# Side-chain swaps in a nanobody against a polyketide cyclase / dehydrase and lipid transport protein

The site on this target, a polyketide cyclase / dehydrase and lipid transport protein, posed a mixed chemical problem. Built mostly from loops, it placed large tryptophan rings beside aspartates and other polar groups. A binder had to cover the rings while offering partners to the polar atoms it shielded from water. All structures and outcomes described here came from a structure prediction model, and real binding may differ.

Target sequence: MHLPCVPRRLYCPCVPHLRPPADELEVTIRCQADPGLSVRLHSRHFPDEYGVGFSVEARADGLRAELPGVAVWVWDDAWLPDFIAQLAADHQGWTEERRWQTNHLAVRAVFHSRGHVALTWHLRPWVSRSDTWRASITTWLDAGQQMSRLAADLREFLPKP

Starting nanobody: EVQLVESGGGVVQPGGSLRLSCAASGFIDVIYVSYWYRQAAGIERELIASITSGGSTPYVDSVKGRFTISRDNSENTMYLQMNSLRAEDTGLYYCASHIEPADSPPGELYKYWGQGTLVTVSS

In silico complex, binder last:
């Protein structure tokens, strides 16, 4: 049985700065039984008034991968916080894999017995090239409480403008 | 290097139609979002339509129902179909896109602009 990961975050400094660069707000999913296993969304920035950009770090034993330029726009049908919120709402379970993706990052979700959700984070630094790396890491969350907390944290990190 | 080039501007009578094109060239890894802006003489450039990689196409109220943005991903080209044109639609039309070049380090997201194409609506 995989132990569920617990999201966490840090506050942004309360200092008026010219924008960008990225603020210091972040969302971390860290496995308490294995603190070296984590996914961290950080370095949020705004490429224009309609989009949100951020970096994703995946860590596990023997793995560290970083995507510096993941971006979503306010009009996209596949808004990551909404995807996670839908998974959290289905705490009774679902069949088959559910998927969310943008150009550099994909999240695949499988509901397992005993109320655990496996989120697999797929990272690719290039969309059009095949001569590079790809990485994936799986984080396990409790279907109710931890998935709901992640959805709330992501909504604060990626608010609809 | 990545470049955007608009085309399809011209002179048209009120009620007429034009189709603008915006072709992206160069080494492109991904186009996140593309925009059409317009600028009338003496006025600031305004966003009028957008198309995201996910396919959403928001418009400002003044063009809604008359203008349609679309794209051909196989040719890295987007279009603006402009119908029921009015005199107040006269201006320079610019395309812009957030693009990641394929020949730059990952995560370098740039906003590129075209040169503009003139649309004149007059009787």

Residues were numbered sequentially along each chain, without an antibody numbering scheme. At the start, the nanobody's first binding loop, CDR1, stretched from target Trp126 across Trp73 to Asp48. CDR2 gathered around target Trp75, while CDR3 reached target residues including Pro47, His104 and Trp126. Each candidate was made from the running best and compared with it.

Candidate 1. Val30 to Ser in CDR1 was predicted to boost binding. Valine had rested against target Asn103, whereas serine lay against target Val127, and binder Ser56 gained a hydrogen bond to target Asp77. A smaller, unbranched side chain may have fitted more easily between the target loops. The swap was carried forward.

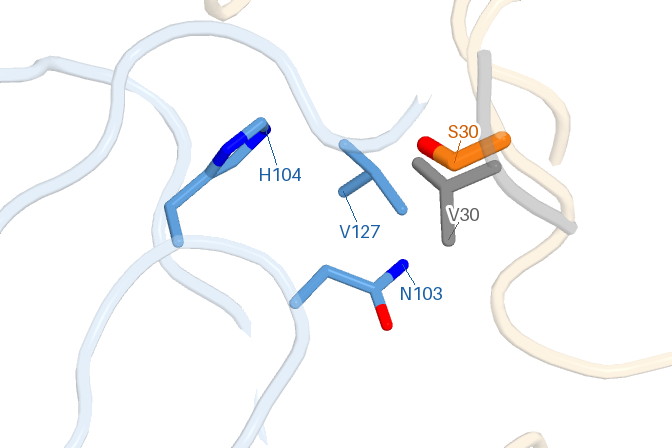
Val30 to Ser is shown with target Asn103, His104 and Val127, with the old side chain gray, the new one orange and target residues blue. Dashes in these pictures mark polar contacts in a single prediction; some don't hold up in repeat predictions, and the text doesn't count them.

Candidate 2. Tyr32 to Glu in CDR1 gave a predicted gain. Tyrosine had touched target Ala71, Trp73 and Asn103 and hydrogen-bonded to the Gly69 backbone. Glutamate stayed against target Trp73 and formed hydrogen bonds with it and Asn103, although binder Ser56 lost its bond to target Asp77. The carboxylate probably suited the NH donors of the indole and the amide. Glu32 joined Ser30 in the running best.

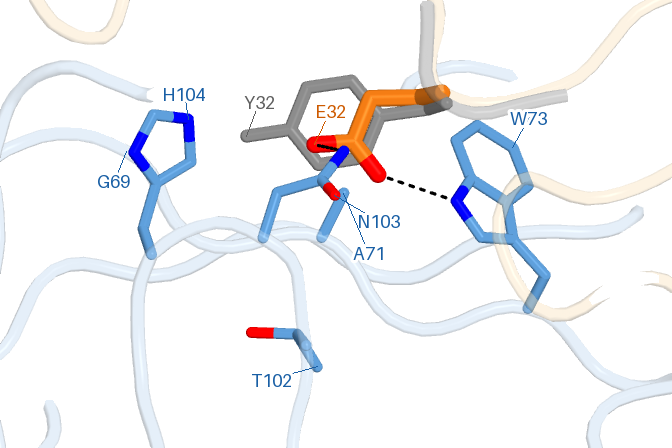
Tyr32 to Glu is shown with target Gly69, Ala71, Trp73 and Asn103.

Candidate 3. Asp29 to Ser in CDR1, with Ser104 to Ile in CDR3, was inferior by the score. Aspartate had touched target Trp126 and Val127 and hydrogen-bonded to the Val127 and Ser128 backbone and the Ser128 side chain. Serine kept only the Trp126 contact. Binder position 104, which had grazed that ring, no longer had a steady partner. The lost hydrogen bonds were a plausible cause, but neither swap was tested alone.

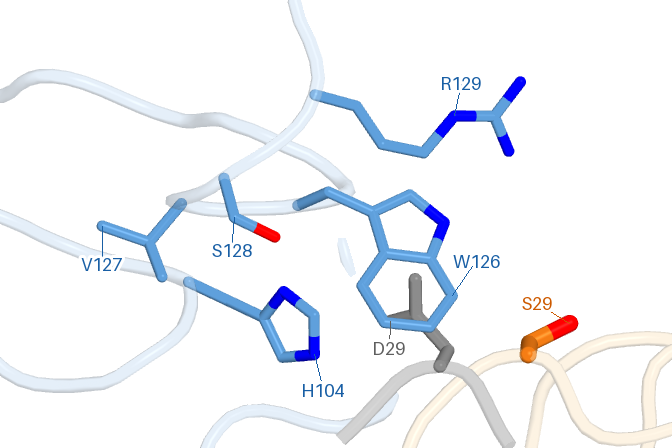
Asp29 to Ser is shown with target Trp126, Val127 and Ser128.

Candidate 4. With Thr52 to Gln in CDR2, predicted binding was much weaker. Glutamine preserved threonine's contact with target Trp75 and added a hydrogen bond to target Asp76, but binder Ser56 no longer lay against the ring. The longer side chain may have disturbed the fit around this tryptophan, though the contacts did not fully explain so large a loss.

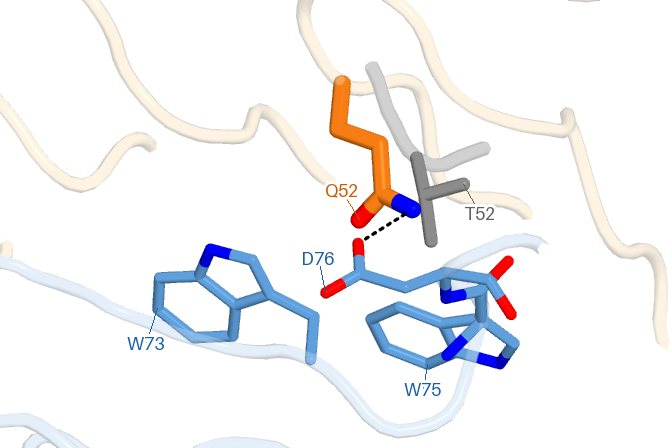
Thr52 to Gln is shown with target Trp73, Trp75 and Asp76.

Candidate 5. Leu109 to Val in CDR3 produced a large predicted loss. Leucine had reached target Pro47 and Trp73, while the shorter valine held no steady contact. The nanobody shifted, and its Asp29 lost contact with target Trp126 and Val127, including the bond to the Val127 backbone. Leucine's nonpolar contacts apparently helped to set the orientation of the whole binder.

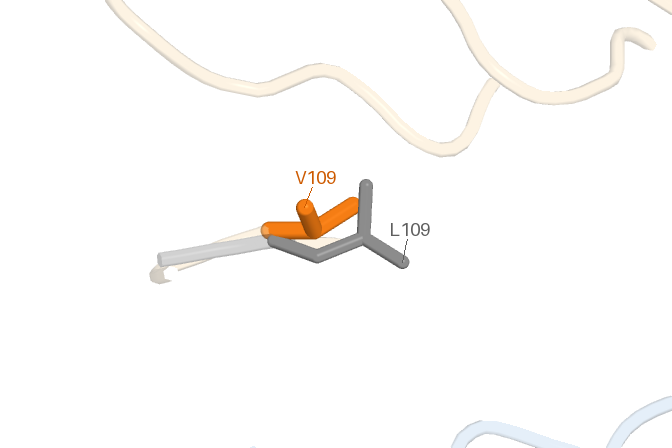
Leu109 to Val is shown with the old binder laid onto the new pose and no target residue near enough to draw.

Candidate 6. Asp29 to Arg was strongly disfavored by the calculation. Arginine touched target Trp126 but made none of aspartate's hydrogen bonds to Val127 and Ser128. Binder Glu32 also lost its bond to target Trp73. A long, positive hydrogen-bond donor was probably a poor match for a loop that offered backbone NH groups.

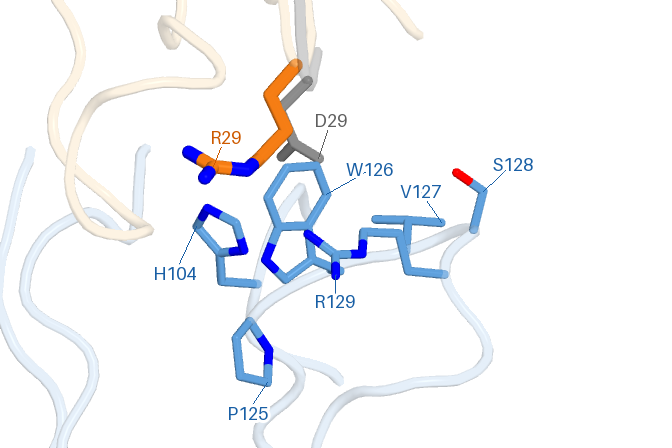
Asp29 to Arg is shown with target Trp126, Val127, Ser128 and Arg129.

Candidate 7. Ala102 to Gly in CDR3 was predicted to diminish binding sharply. Alanine had only brushed target Trp126, and glycine had no stable contact. Binder Ser30 and Ser53 now met that ring, while binder Asp29 lost its hold on target Trp126 and Val127. Because glycine allows more backbone freedom, the swap may have loosened CDR3 and altered how the neighboring loops met the target.

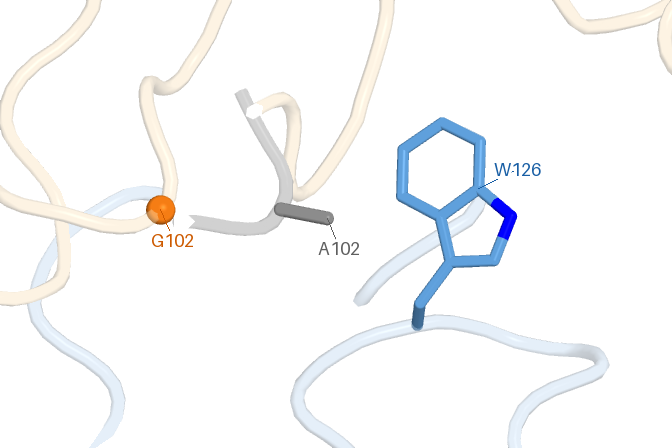
Ala102 to Gly is shown with target Trp126.

Candidate 8. Tyr35 to Met in CDR1 left predicted binding essentially unchanged. Methionine retained the contacts with target Tyr50 and Trp75 but gave up those with Asp48, including the hydrogen bond. Covering the aromatic rings therefore seemed to matter more here than supplying a hydroxyl. The running best kept Tyr35.

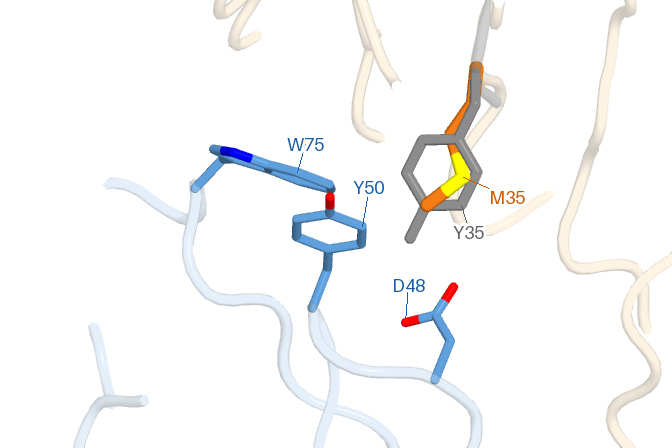
Tyr35 to Met is shown with target Asp48, Tyr50 and Trp75, with the old binder laid onto the new pose.

Candidate 9. Ser56 to Thr in CDR2, paired with Ser104 to Gly in CDR3, gave a predicted loss. Threonine still touched target Trp75 but lacked serine's hydrogen bond to its backbone. Glycine gave up a faint contact with target Trp126. Either the missing bond or a more flexible CDR3 could have been responsible.

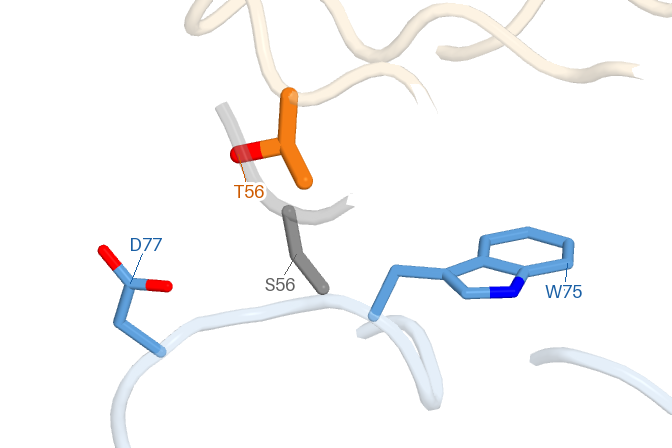
Ser56 to Thr is shown with target Trp75 and Asp77.

Candidate 10. After Glu32 to Phe, predicted binding was weaker. The ring spread over target Ala71, Trp73, Asn103 and His104 but could not replace glutamate's hydrogen bonds to Trp73 and Asn103. Both phenylalanine and tyrosine had now ranked below glutamate, suggesting that well-placed acceptors were worth more here than broad aromatic contact.

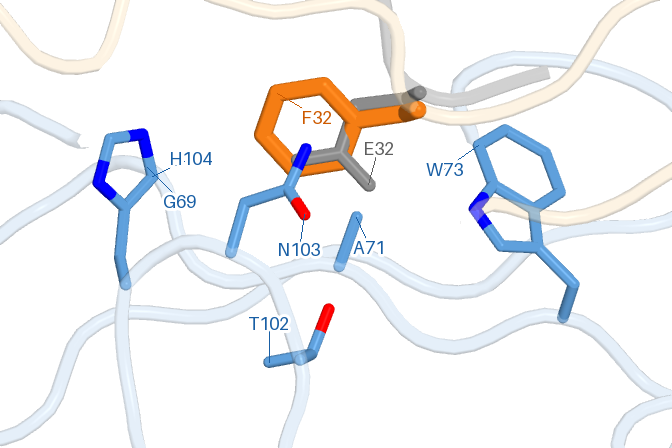
Glu32 to Phe is shown with target Ala71, Trp73, Asn103 and His104.

Candidate 11. Val33 to Pro in CDR1, with Glu100 to Gln in CDR3, was far inferior by the score. Valine had lain against target Trp73, and glutamate had hydrogen-bonded to target His104. The variant could not be placed reliably, so its contacts were unknown. Proline may have distorted CDR1, or the lost charge may have mattered, but the effects could not be separated.

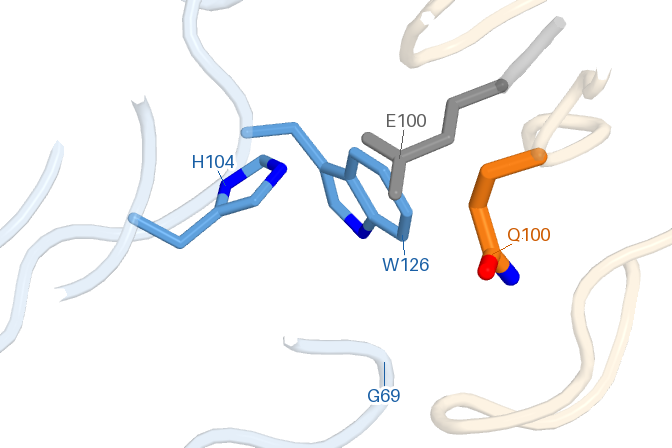
Glu100 to Gln is shown with target Gly69, His104 and Trp126.

Candidate 12. Asp29 to Leu brought a large predicted loss, and no dependable binding arrangement emerged. Leucine resembles aspartate in its branching but has no side-chain oxygen to accept hydrogen bonds from target Val127 and Ser128. Shape alone appeared insufficient at this position.

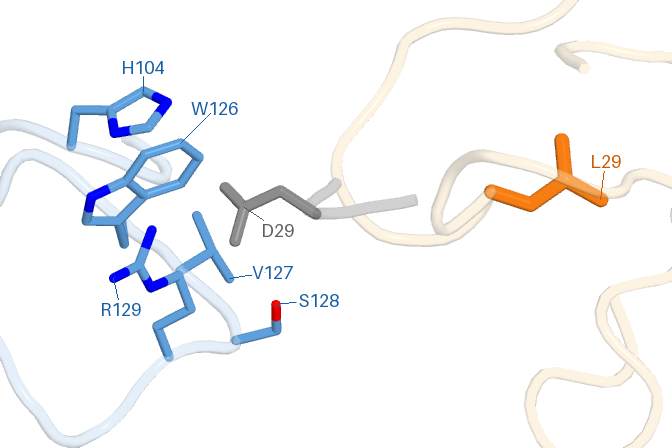
Asp29 to Leu is shown with target Trp126, Val127 and Ser128, with the variant laid onto the earlier pose.

Candidate 13. Asp29 to Pro, combined with Ser53 to Glu in CDR2, was heavily disfavored by the calculation. The position of the nanobody on the target became uncertain. Proline removed the carboxylate that had held target Val127 and Ser128, while glutamate added bulk and charge where serine had just reached target Asn103. Earlier swaps made position 29 a likely contributor, without excluding position 53.

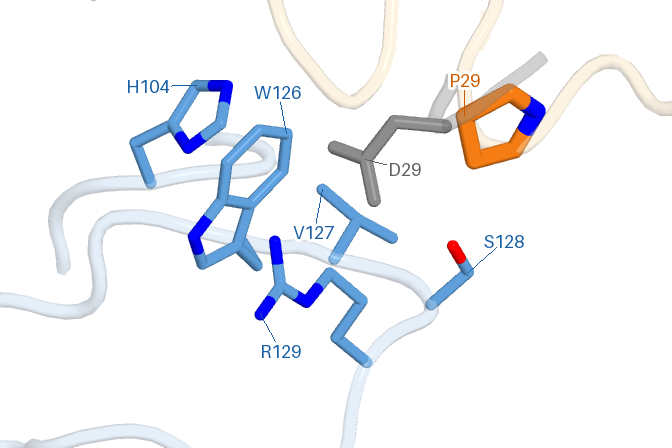
Asp29 to Pro is shown with target Trp126, Val127 and Ser128, with the variant laid onto the earlier pose.

Candidate 14. Leu109 to Ile was predicted to diminish binding greatly. Isoleucine lost leucine's contacts with target Pro47 and Trp73 and only skimmed Gly69. The nanobody shifted, and its Asp29 lost the bonds to the target backbone at Val127 and Ser128. Isoleucine matches leucine in size but, like valine, branches next to the backbone, so this position probably required leucine's shape as well as its hydrophobicity.

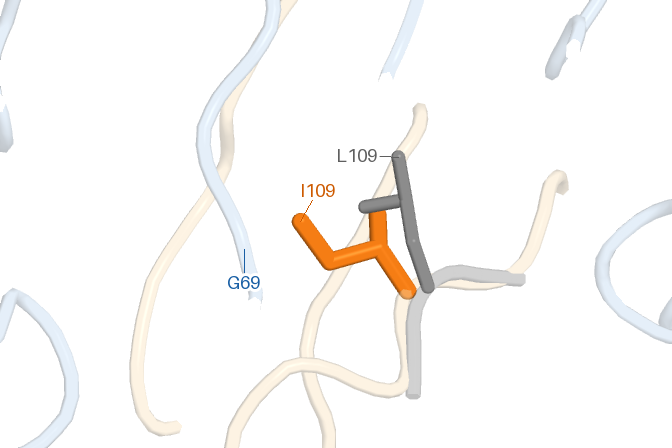
Leu109 to Ile is shown with target Gly69, with the old binder laid onto the new pose.

Candidate 15. Asp29 to Glu resulted in weaker predicted binding. Glutamate kept the hydrogen bonds to target Val127 and Ser128 but no longer nestled against Val127, and binder Pro106 parted from target Pro125. The retained carboxylate may explain why the loss was smaller than with arginine or leucine, while the extra methylene seemed to spoil the close fit.

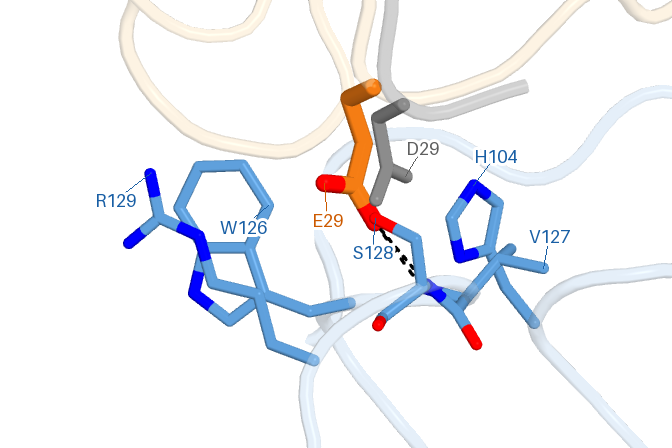
Asp29 to Glu is shown with target Trp126, Val127 and Ser128.

Candidate 16. Asp29 to Glu together with Ser30 to Asn was inferior by the score. This time glutamate traded all of aspartate's contacts for a salt bridge with target Arg129, and binder position 30 moved from target Val127 to Trp126. The new charge pair apparently did not make up for the lost contacts. Since Glu29 alone had also given a predicted loss, the role of Asn30 remained unclear.

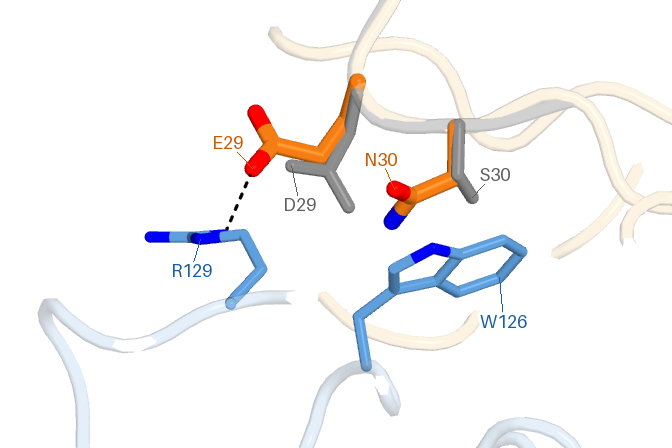
Asp29 to Glu and Ser30 to Asn are shown with target Trp126 and Arg129, with the old binder laid onto the new pose.

Candidate 17. His98 to Arg in CDR3 was disfavored by the calculation. Histidine had touched target Pro47 and Trp73 and hydrogen-bonded to Asp48. Arginine kept the ring contacts, bonded to the Pro47 backbone and formed a salt bridge with Asp48. However, binder Lys111 lost its own salt bridge to that aspartate, and binder Leu109 lost contact with target Pro47. Arginine seemed to gain its partners at its neighbors' expense.

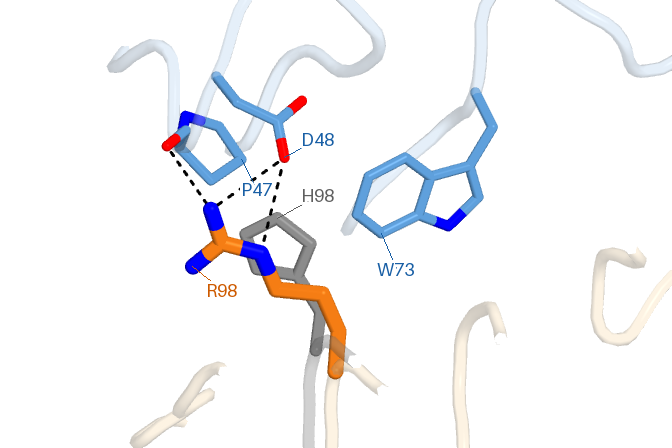
His98 to Arg is shown with target Pro47, Asp48 and Trp73.

Candidate 18. With Ser30 to Ala and the framework swap Pro58 to His, predicted binding was stronger. Alanine remained against target Val127, and histidine, like proline, touched target Trp75. Binder Ser56 left that ring and gained a hydrogen bond to target Asp77. The hydroxyl at position 30 appeared dispensable, and histidine may have suited the indole, but neither swap could be credited alone. Both were retained.

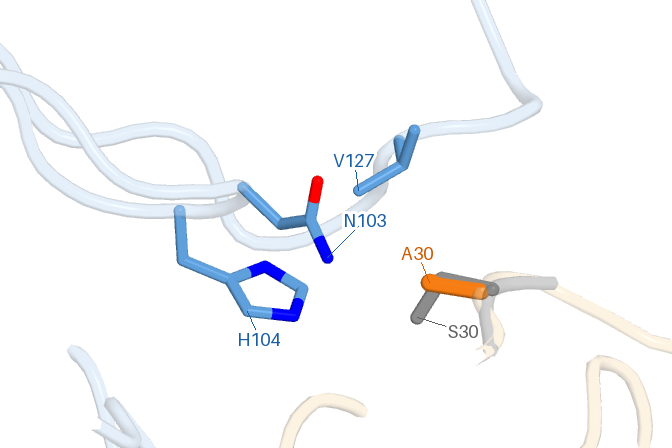
Ser30 to Ala is shown with target Asn103, His104 and Val127.

Candidate 18 was the best design overall. It differed from the start by Val30 to Ala, Tyr32 to Glu and Pro58 to His, was far superior to it by the score, and had a confidently predicted interface.

Final nanobody: EVQLVESGGGVVQPGGSLRLSCAASGFIDAIEVSYWYRQAAGIERELIASITSGGSTHYVDSVKGRFTISRDNSENTMYLQMNSLRAEDTGLYYCASHIEPADSPPGELYKYWGQGTLVTVSS

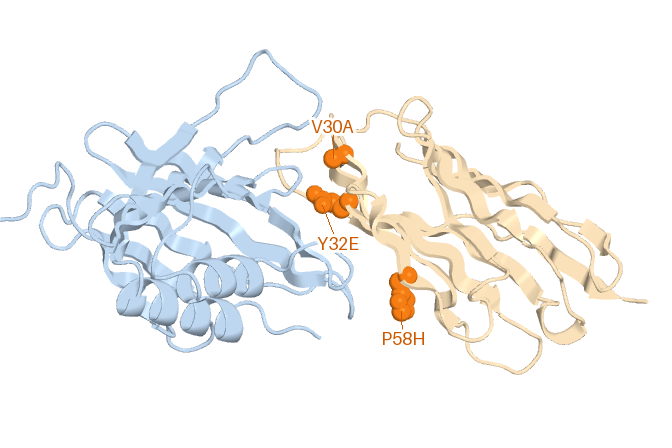
The final complex is shown with the target pale blue, the binder pale orange and the side chains that differ from the start as orange spheres.

The predictions favored precisely placed carboxylates in CDR1: aspartate at binder position 29 for the target's Val127 and Ser128, and glutamate at 32 for its Trp73 and Asn103. A small residue suited position 30, while tyrosine or methionine at 35 could cover target Tyr50 and Trp75. The preferred design surrounded target Trp75 with binder residues including Ser50, a compact Thr52 and His58, and used Ser56 to bond to target Asp77. In CDR3, it kept Leu109 against target Pro47 and Trp73, His98 and Lys111 at target Asp48, Glu100 at target His104, and Ala102 and Pro106 beside target Trp126.

The predictions argued against replacing binder Asp29, even with glutamate, and against aromatic rings at 32, glutamine at 52, arginine at 98, glycine at 102, and valine or isoleucine at 109. An added hydrogen bond or salt bridge was not enough by itself, and the favored side chains were those that preserved the hold on the target's Val127 and Ser128 while keeping its tryptophans covered.